Biochemist: The target is a MarR family transcriptional regulator from Chloroflexota: MAQDSIAKTDTQDHIRMWRSFLETHSTVVKYLERRMQEQHSLPLAWWDVLQQLADDPEGRLRMGDLADSVLLTRSGITRLVDRMIVAGLVAREPCPGDRRGYYAVITQLGRDTIEKVGPDHSKDAWEIFLGHITEEEADVLGKVFNRVLTASR

The starting design is a 68-residue minibinder: MLSPAARRRRLRRARRWYVRAYRRYLETRGGEGALEAALELFLAWFYYMLNYFIARPDWFRAFRRRAR

The predicted pose of the binder on its target:
């Protein structure tokens, strides 16, 4: 379904576009990681974990749910959370009724860290990526997104 | 006009979609369906980034006031 008439006529242009996206994604993520480390000595992956926990109404997620929400291997998330616990940003709580399950729970220090870092991170994300997109380009991208979303149903 | 709670729920769902799309991209790399997986990853990532700003508009407004 995703192969409409444009894709049939010039596959090389779509491949070049895709390579540009991959390079853009990698560049943006690396930039944001560097900036957060420079300004706040905070790994971007730690920021990701804090955001996922804070977005939960009770400030907590089971380790399995957290693993599904971050861009790390499952073994990587366990080690990362353990380091964040040592740093005081996250706590571990047992799951009622599940002796092998644990919640990762954001601490007040974790919440304070989010509020300190968030504005700077938002500024950096705007400057490196979203602020470069013109209104005309955003309109075109919106149309592409709508077409893909419709086709992926 | 979404409530703060509804915006946070949408951000969580957007993040889960992005992670699933990224994993699918890694699974299909170099094979059949790789282009479609790549386009889905782009869409999911962009949607996640957009929802990031919508979830905390106070951060965006504060940054905009300082960036003169």
């Amino acid at each position: 379904m995703a192969q409409d008439s444009i894709a049939k006529t010039d596959t090389q242009d779509h491949i070049r576009m895709w390579r540009s996206f991959l390079e853009t994604h990698s560049t943006v993520v690396k930039y944001l990681e560097r900036r957060m480390q420079e300004q706040h000595s905070l790994p971007l992956a730690w920021w990701d974990v804090l955001q996922q926990l804070a977005d939960d109404p009770e400030g907590r997620l089971r380790m399995g749910d957290l693993a599904d929400s971050v861009l790390l291997t499952r073994s990587g998330i366990t080690r990362l959370v353990d380091r964040m616990i040592v740093a005081g940003l996250v706590a571990r709580e047992p799951c009622p009724g599940d002796r092998r399950g644990y919640y990762a729970v954001i601490t007040q220090l974790g919440r304070d860290t989010i509020e300190k870092v968030g504005p700077d991170h938002s500024k950096d994300a705007w400057e490196i990526f979203l602020g470069h997109i013109t209104e005309e380009e955003a309109d075109v991208l919106g149309k592409v997104f709508n077409r893909v979303l419709t086709a992926s149903r | 006009m979404l409530s703060p709670a509804a915006r946070r729920r949408r951000l969580r769902r957007a993040r889960r979609w992005y992670v699933r799309a990224y994993r699918r991209y890694l699974e299909t790399r170099g094979g059949e369906g790789a282009l479609e997986a790549a386009l889905e990853l782009f869409l999911a990532w962009f949607y996640y980034m957009l929802n990031y700003f919508i979830a905390r508009p106070d951060w965006f407004r504060a940054f905009r006031r300082r960036a003169r």

Where do they meet?

Structural biologist: The binder's first helix lies against target D48, D55 and the stretch from A67 to L71. Its second covers a hydrophobic surface including target W18, F21, F129 and F145, and its third reaches target W47 and W126. All structures and binding outcomes here are computed, not measured.

Biochemist: Up, down, or flat: binding after the binder mutation Y48->H?

Structural biologist: Flat, by prediction. Neither ring at this second-helix position makes a lasting target contact, which may explain the indifference. The starting design remains the running best.

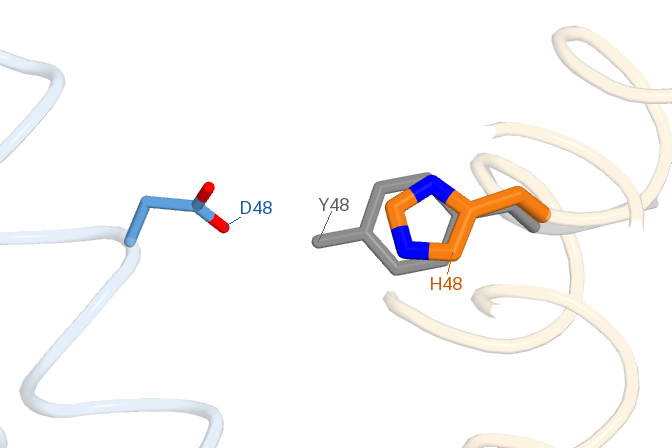
Y48->H near target D48, with the old side chain gray, the new one orange and target residues blue. In every panel, a dashed line is a polar contact in that particular model; the discussion ignores those that don't recur across predictions.

Biochemist: Estimate whether R15->K improves, impairs, or maintains binding.

Structural biologist: Likely improves, so it becomes the running best. On the first helix, lysine keeps arginine's salt bridge to target D48, contact with Q52 and hydrogen bond to the S69 backbone. Binder Y22 gains target H25 and binder R23 bonds to the target's V70 backbone, while some packing elsewhere is lost. Perhaps the smaller cation lets the helix settle better.

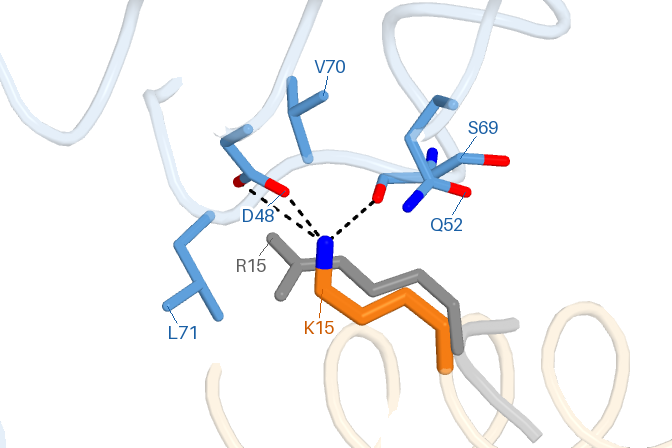
R15->K with target D48, Q52 and S69.

Biochemist: Does L41->F undermine what the running best already does well?

Structural biologist: No, it is predicted to keep pace. This second-helix leucine only grazes target L22, whereas phenylalanine rests against F21, L22 and H25. Binder Y22 loses target H25, possibly offsetting the gain. Leucine stays.

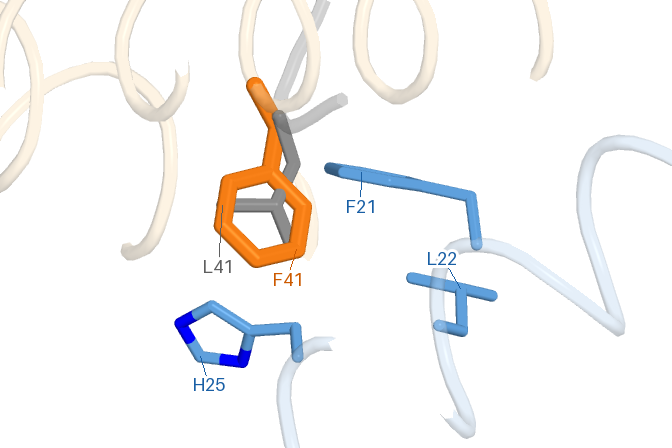
L41->F with target F21, L22 and H25.

Biochemist: Should F63->N go into the affinity-maturation round?

Structural biologist: No; it is predicted to weaken binding. The third-helix phenylalanine lies against target K123 and W126, while asparagine merely brushes S122 and K123. A small polar amide probably cannot replace that aromatic packing.

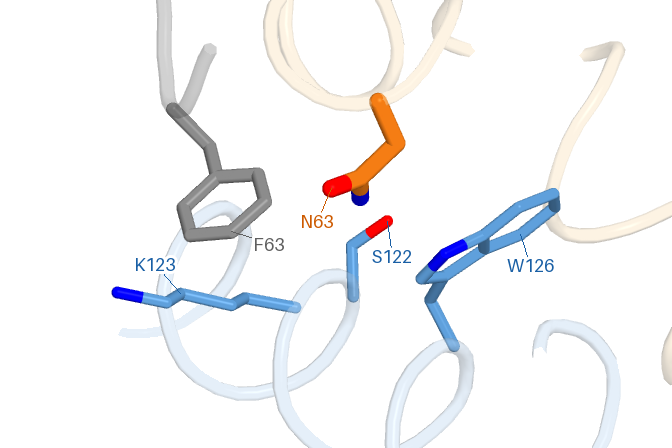
F63->N with target S122, K123 and W126, the old binder overlaid on the new pose.

Biochemist: Is my colleague right that the V19->R variant binds more poorly than the running best?

Structural biologist: Yes, far more poorly in the prediction. The first-helix valine nestles against target S69, V70 and L71, and with arginine the binder cannot be placed reliably. I infer that a long, charged side chain does not fit there.

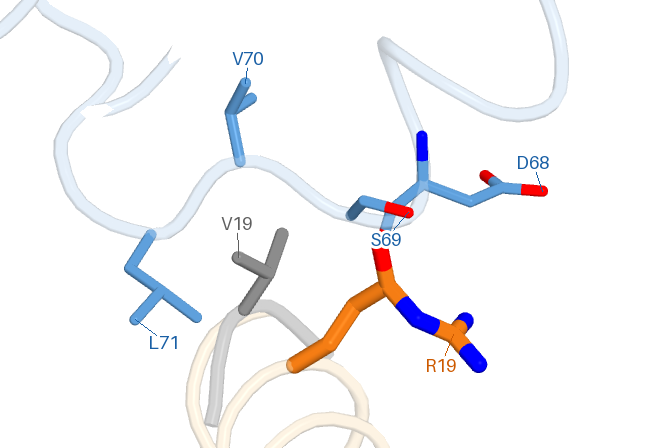
V19->R with target D68, S69, V70 and L71.

Biochemist: Up, down, or flat after F53->Q?

Structural biologist: Predicted binding is sharply up, and the mutation is kept. The second-helix phenylalanine contacts target A125 and L130; glutamine only skims W126 and L130. That alone does not explain the gain. The neighbors may seat better, since binder L35 and Y47 now meet target W18 and F145, respectively, and binder Y52 hydrogen-bonds to target S122.

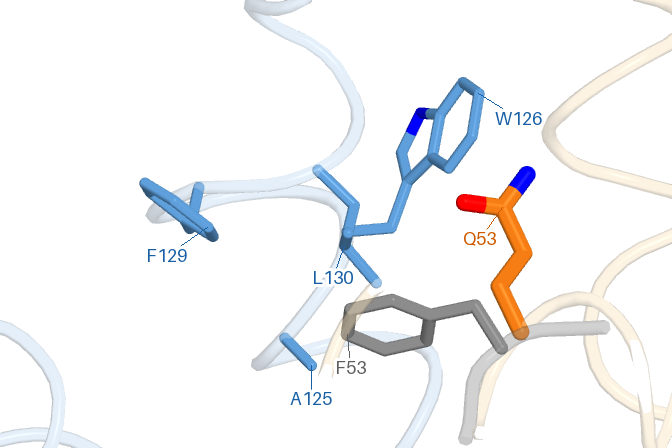
F53->Q with target A125, W126, F129 and L130.

Biochemist: Would you expect R56->Y to improve, impair, or maintain binding?

Structural biologist: I expect it to maintain binding. This loop arginine hardly reaches target I114 and E115, while tyrosine hydrogen-bonds to D55. Binder R12 gains a salt bridge to target D56, but binder K15 loses its bond to target S69. The trades may cancel, and the running best stands.

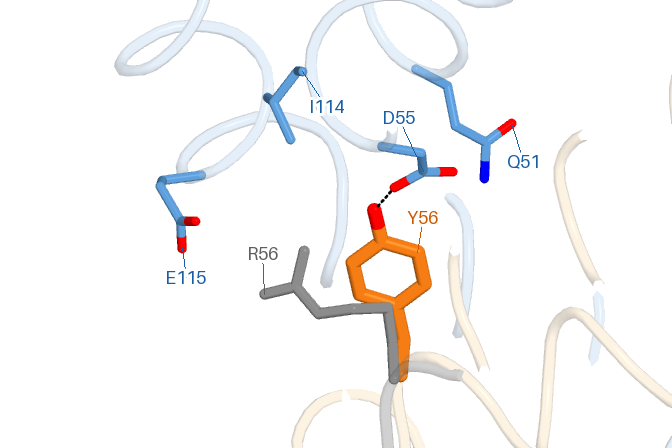
R56->Y with target D55, I114 and E115.

Biochemist: Does L35->M/F60->M/A67->I undermine the running best?

Structural biologist: Yes, predicted binding falls steeply. Beforehand, binder L35 touches target W18, third-helix F60 covers target S122, W126 and L130, and the binder's tail residue A67 also meets W126. The variant has no dependable pose. Disturbed packing on those tryptophans is plausible, but no single mutation can be blamed.

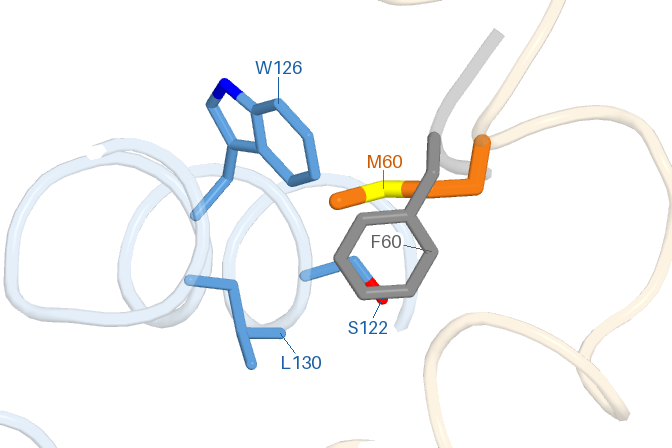
F60->M with target S122, W126 and L130.

Biochemist: Should L39->V/L41->V/R56->V go into affinity maturation?

Structural biologist: No; modelled binding is far worse. Binder L39 leans on target W18, while binder L41 and R56 make only glancing contacts. No convincing complex emerges with the valines. Branching near the backbone may destabilize the second helix, though the three effects cannot be separated.

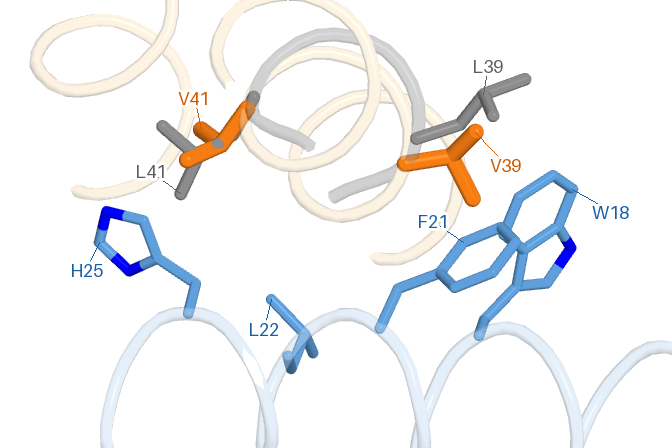
L39->V/L41->V overlaid on the earlier pose, with target W18, F21, L22 and H25.

Biochemist: My colleague thinks the L11->K variant binds more poorly. Is that true?

Structural biologist: Yes, the predicted loss is large. This first-helix leucine scarcely touches target D55, yet lysine leaves the binder without a trustworthy placement. The contacts do not explain it, as a positive charge near aspartate would seem favorable.

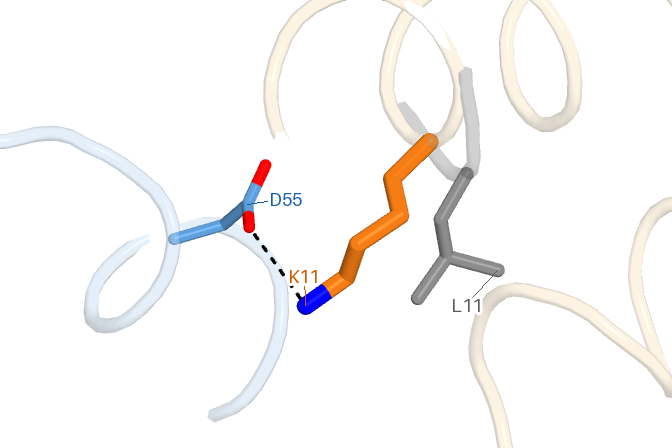
L11->K with target D55.

Biochemist: Up, down, or flat: binding after R23->P/F63->V/R64->E?

Structural biologist: Down, in the prediction, with a different pose. Binder R23 hydrogen-bonds to the target backbone at A67, V70 and L72; proline holds no contact and may distort the first helix. On the third, F63 and R64 both lie against target W126, whereas valine meets target I15 and glutamate finds no stable partner. Any of these could contribute.

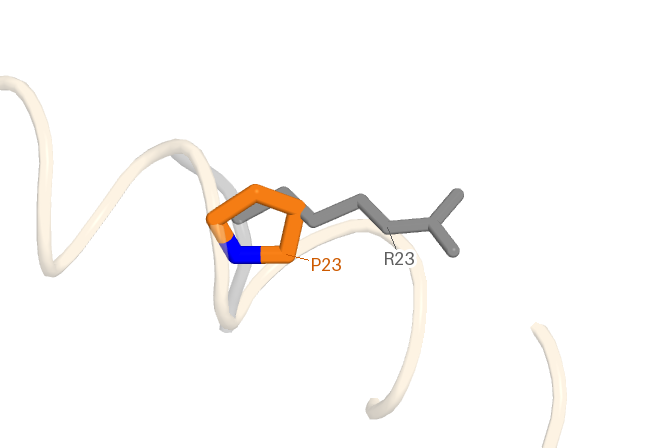
R23->P, the old binder overlaid on the new pose, with no target residue near enough to draw.

Biochemist: Estimate whether A38->V improves, impairs, or maintains binding.

Structural biologist: It is predicted to improve binding, and joins the running best. The second-helix alanine reaches only target L22, while valine reaches W18, F21 and L22. Binder F42 also gains target W18. The added methyl groups probably fill spare hydrophobic space.

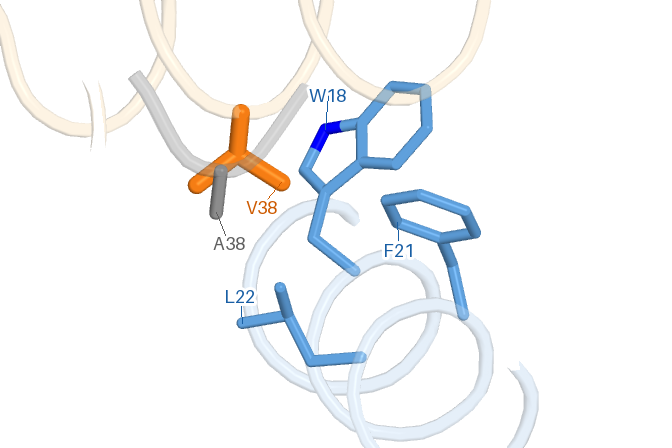
A38->V with target W18, F21 and L22.

Biochemist: Does F46->L undermine that running best?

Structural biologist: No, computed binding keeps pace. Leucine at this second-helix position gives up target F21 but retains F129, L141 and F145, suggesting that hydrophobic bulk matters more than aromaticity. Phenylalanine stays.

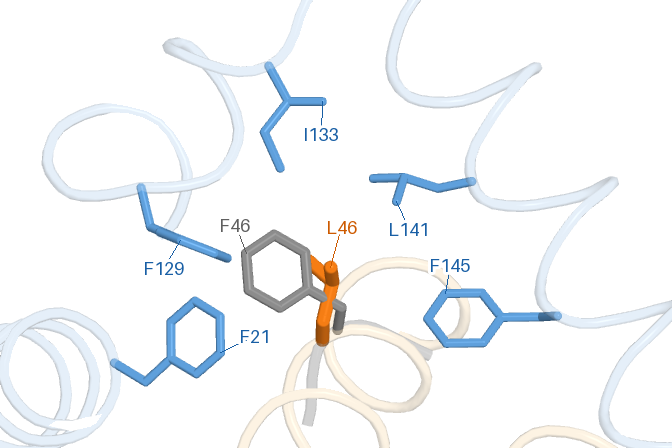
F46->L with target F21, F129, L141 and F145.

Biochemist: Should L35->F go into the maturation round?

Structural biologist: Optional; predicted binding seems unaffected. Both side chains rest on target W18 from the second helix. The ring adds target H14, while binder L43 loses target V148. It is not carried forward.

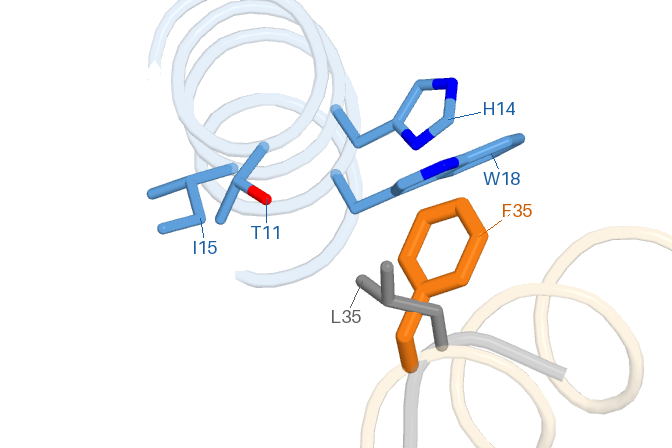
L35->F with target H14 and W18.

Biochemist: Does L39->R/Y52->W/R56->Y bind more poorly, as my colleague suspects?

Structural biologist: No, it is predicted to bind more strongly, and all three are kept. Binder R39 preserves leucine's contact with target W18. Binder W52 retains tyrosine's contact with target H121 and hydrogen bond to S122, adding packing against S122 and A125. Binder Y56 replaces what is now a salt bridge to target D55 with a hydrogen bond. That mutation is neutral alone in an earlier design, but credit here belongs to the combination.

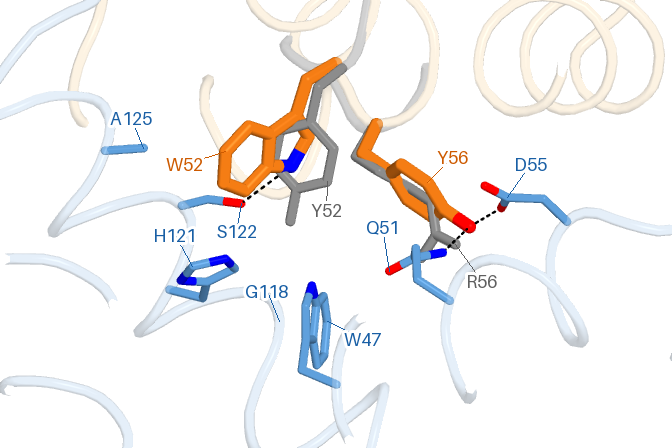
Y52->W/R56->Y with target D55, H121, S122 and A125.

Biochemist: Up, down, or flat after L11->K/R12->Q/F46->Y?

Structural biologist: Far down, by prediction, with no reliable pose. Glutamine removes the charge that binder R12 pairs with target D56, and tyrosine adds a hydroxyl where binder F46 sits among target F21, F129, I133, L141 and F145. Both could hurt, but L11->K, near target D55, is very damaging alone in an earlier design and might suffice.

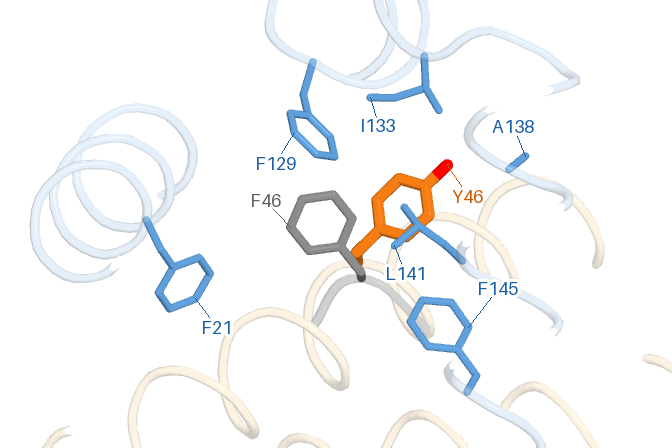
F46->Y with target F21, F129, I133, L141 and F145.

Biochemist: Which design is best overall?

Structural biologist: The one carrying R15->K/A38->V/L39->R/Y52->W/F53->Q/R56->Y, predicted to bind far better than the start: MLSPAARRRRLRRAKRWYVRAYRRYLETRGGEGALEAVRELFLAWFYYMLNWQIAYPDWFRAFRRRAR

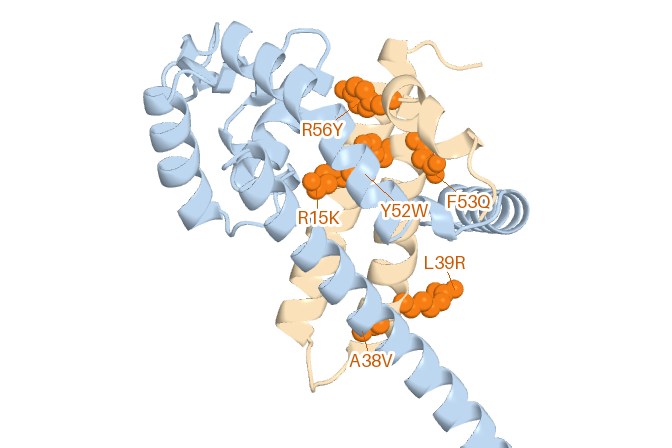
The final complex, target pale blue and binder pale orange, with side chains that differ from the start as orange spheres.

Biochemist: What does this target want from a binder?

Structural biologist: The predictions favor a hydrophobic second helix, with binder V38, F42, W45 and F46 covering the target surface around W18, F21, F129 and F145. Valine beats alanine at binder position 38, leucine also serves at 46, and glutamine far outdoes phenylalanine at 53. Larger rings at 35 or 41 bring no clear benefit.

On the first helix, they favor lysine at 15 facing target D48 and compact valine at 19 against target S69 to L71, with binder R12 and R23 supplying polar contacts. Binder F60 and F63 provide aromatic cover for target W126, and binder R39, W52 and Y56 are favored as a set.

They argue against lysine at binder position 11, arginine at 19 and asparagine at 63. The other losses, including those with proline at 23 or valines at 39 and 41, warn only against the combinations tried.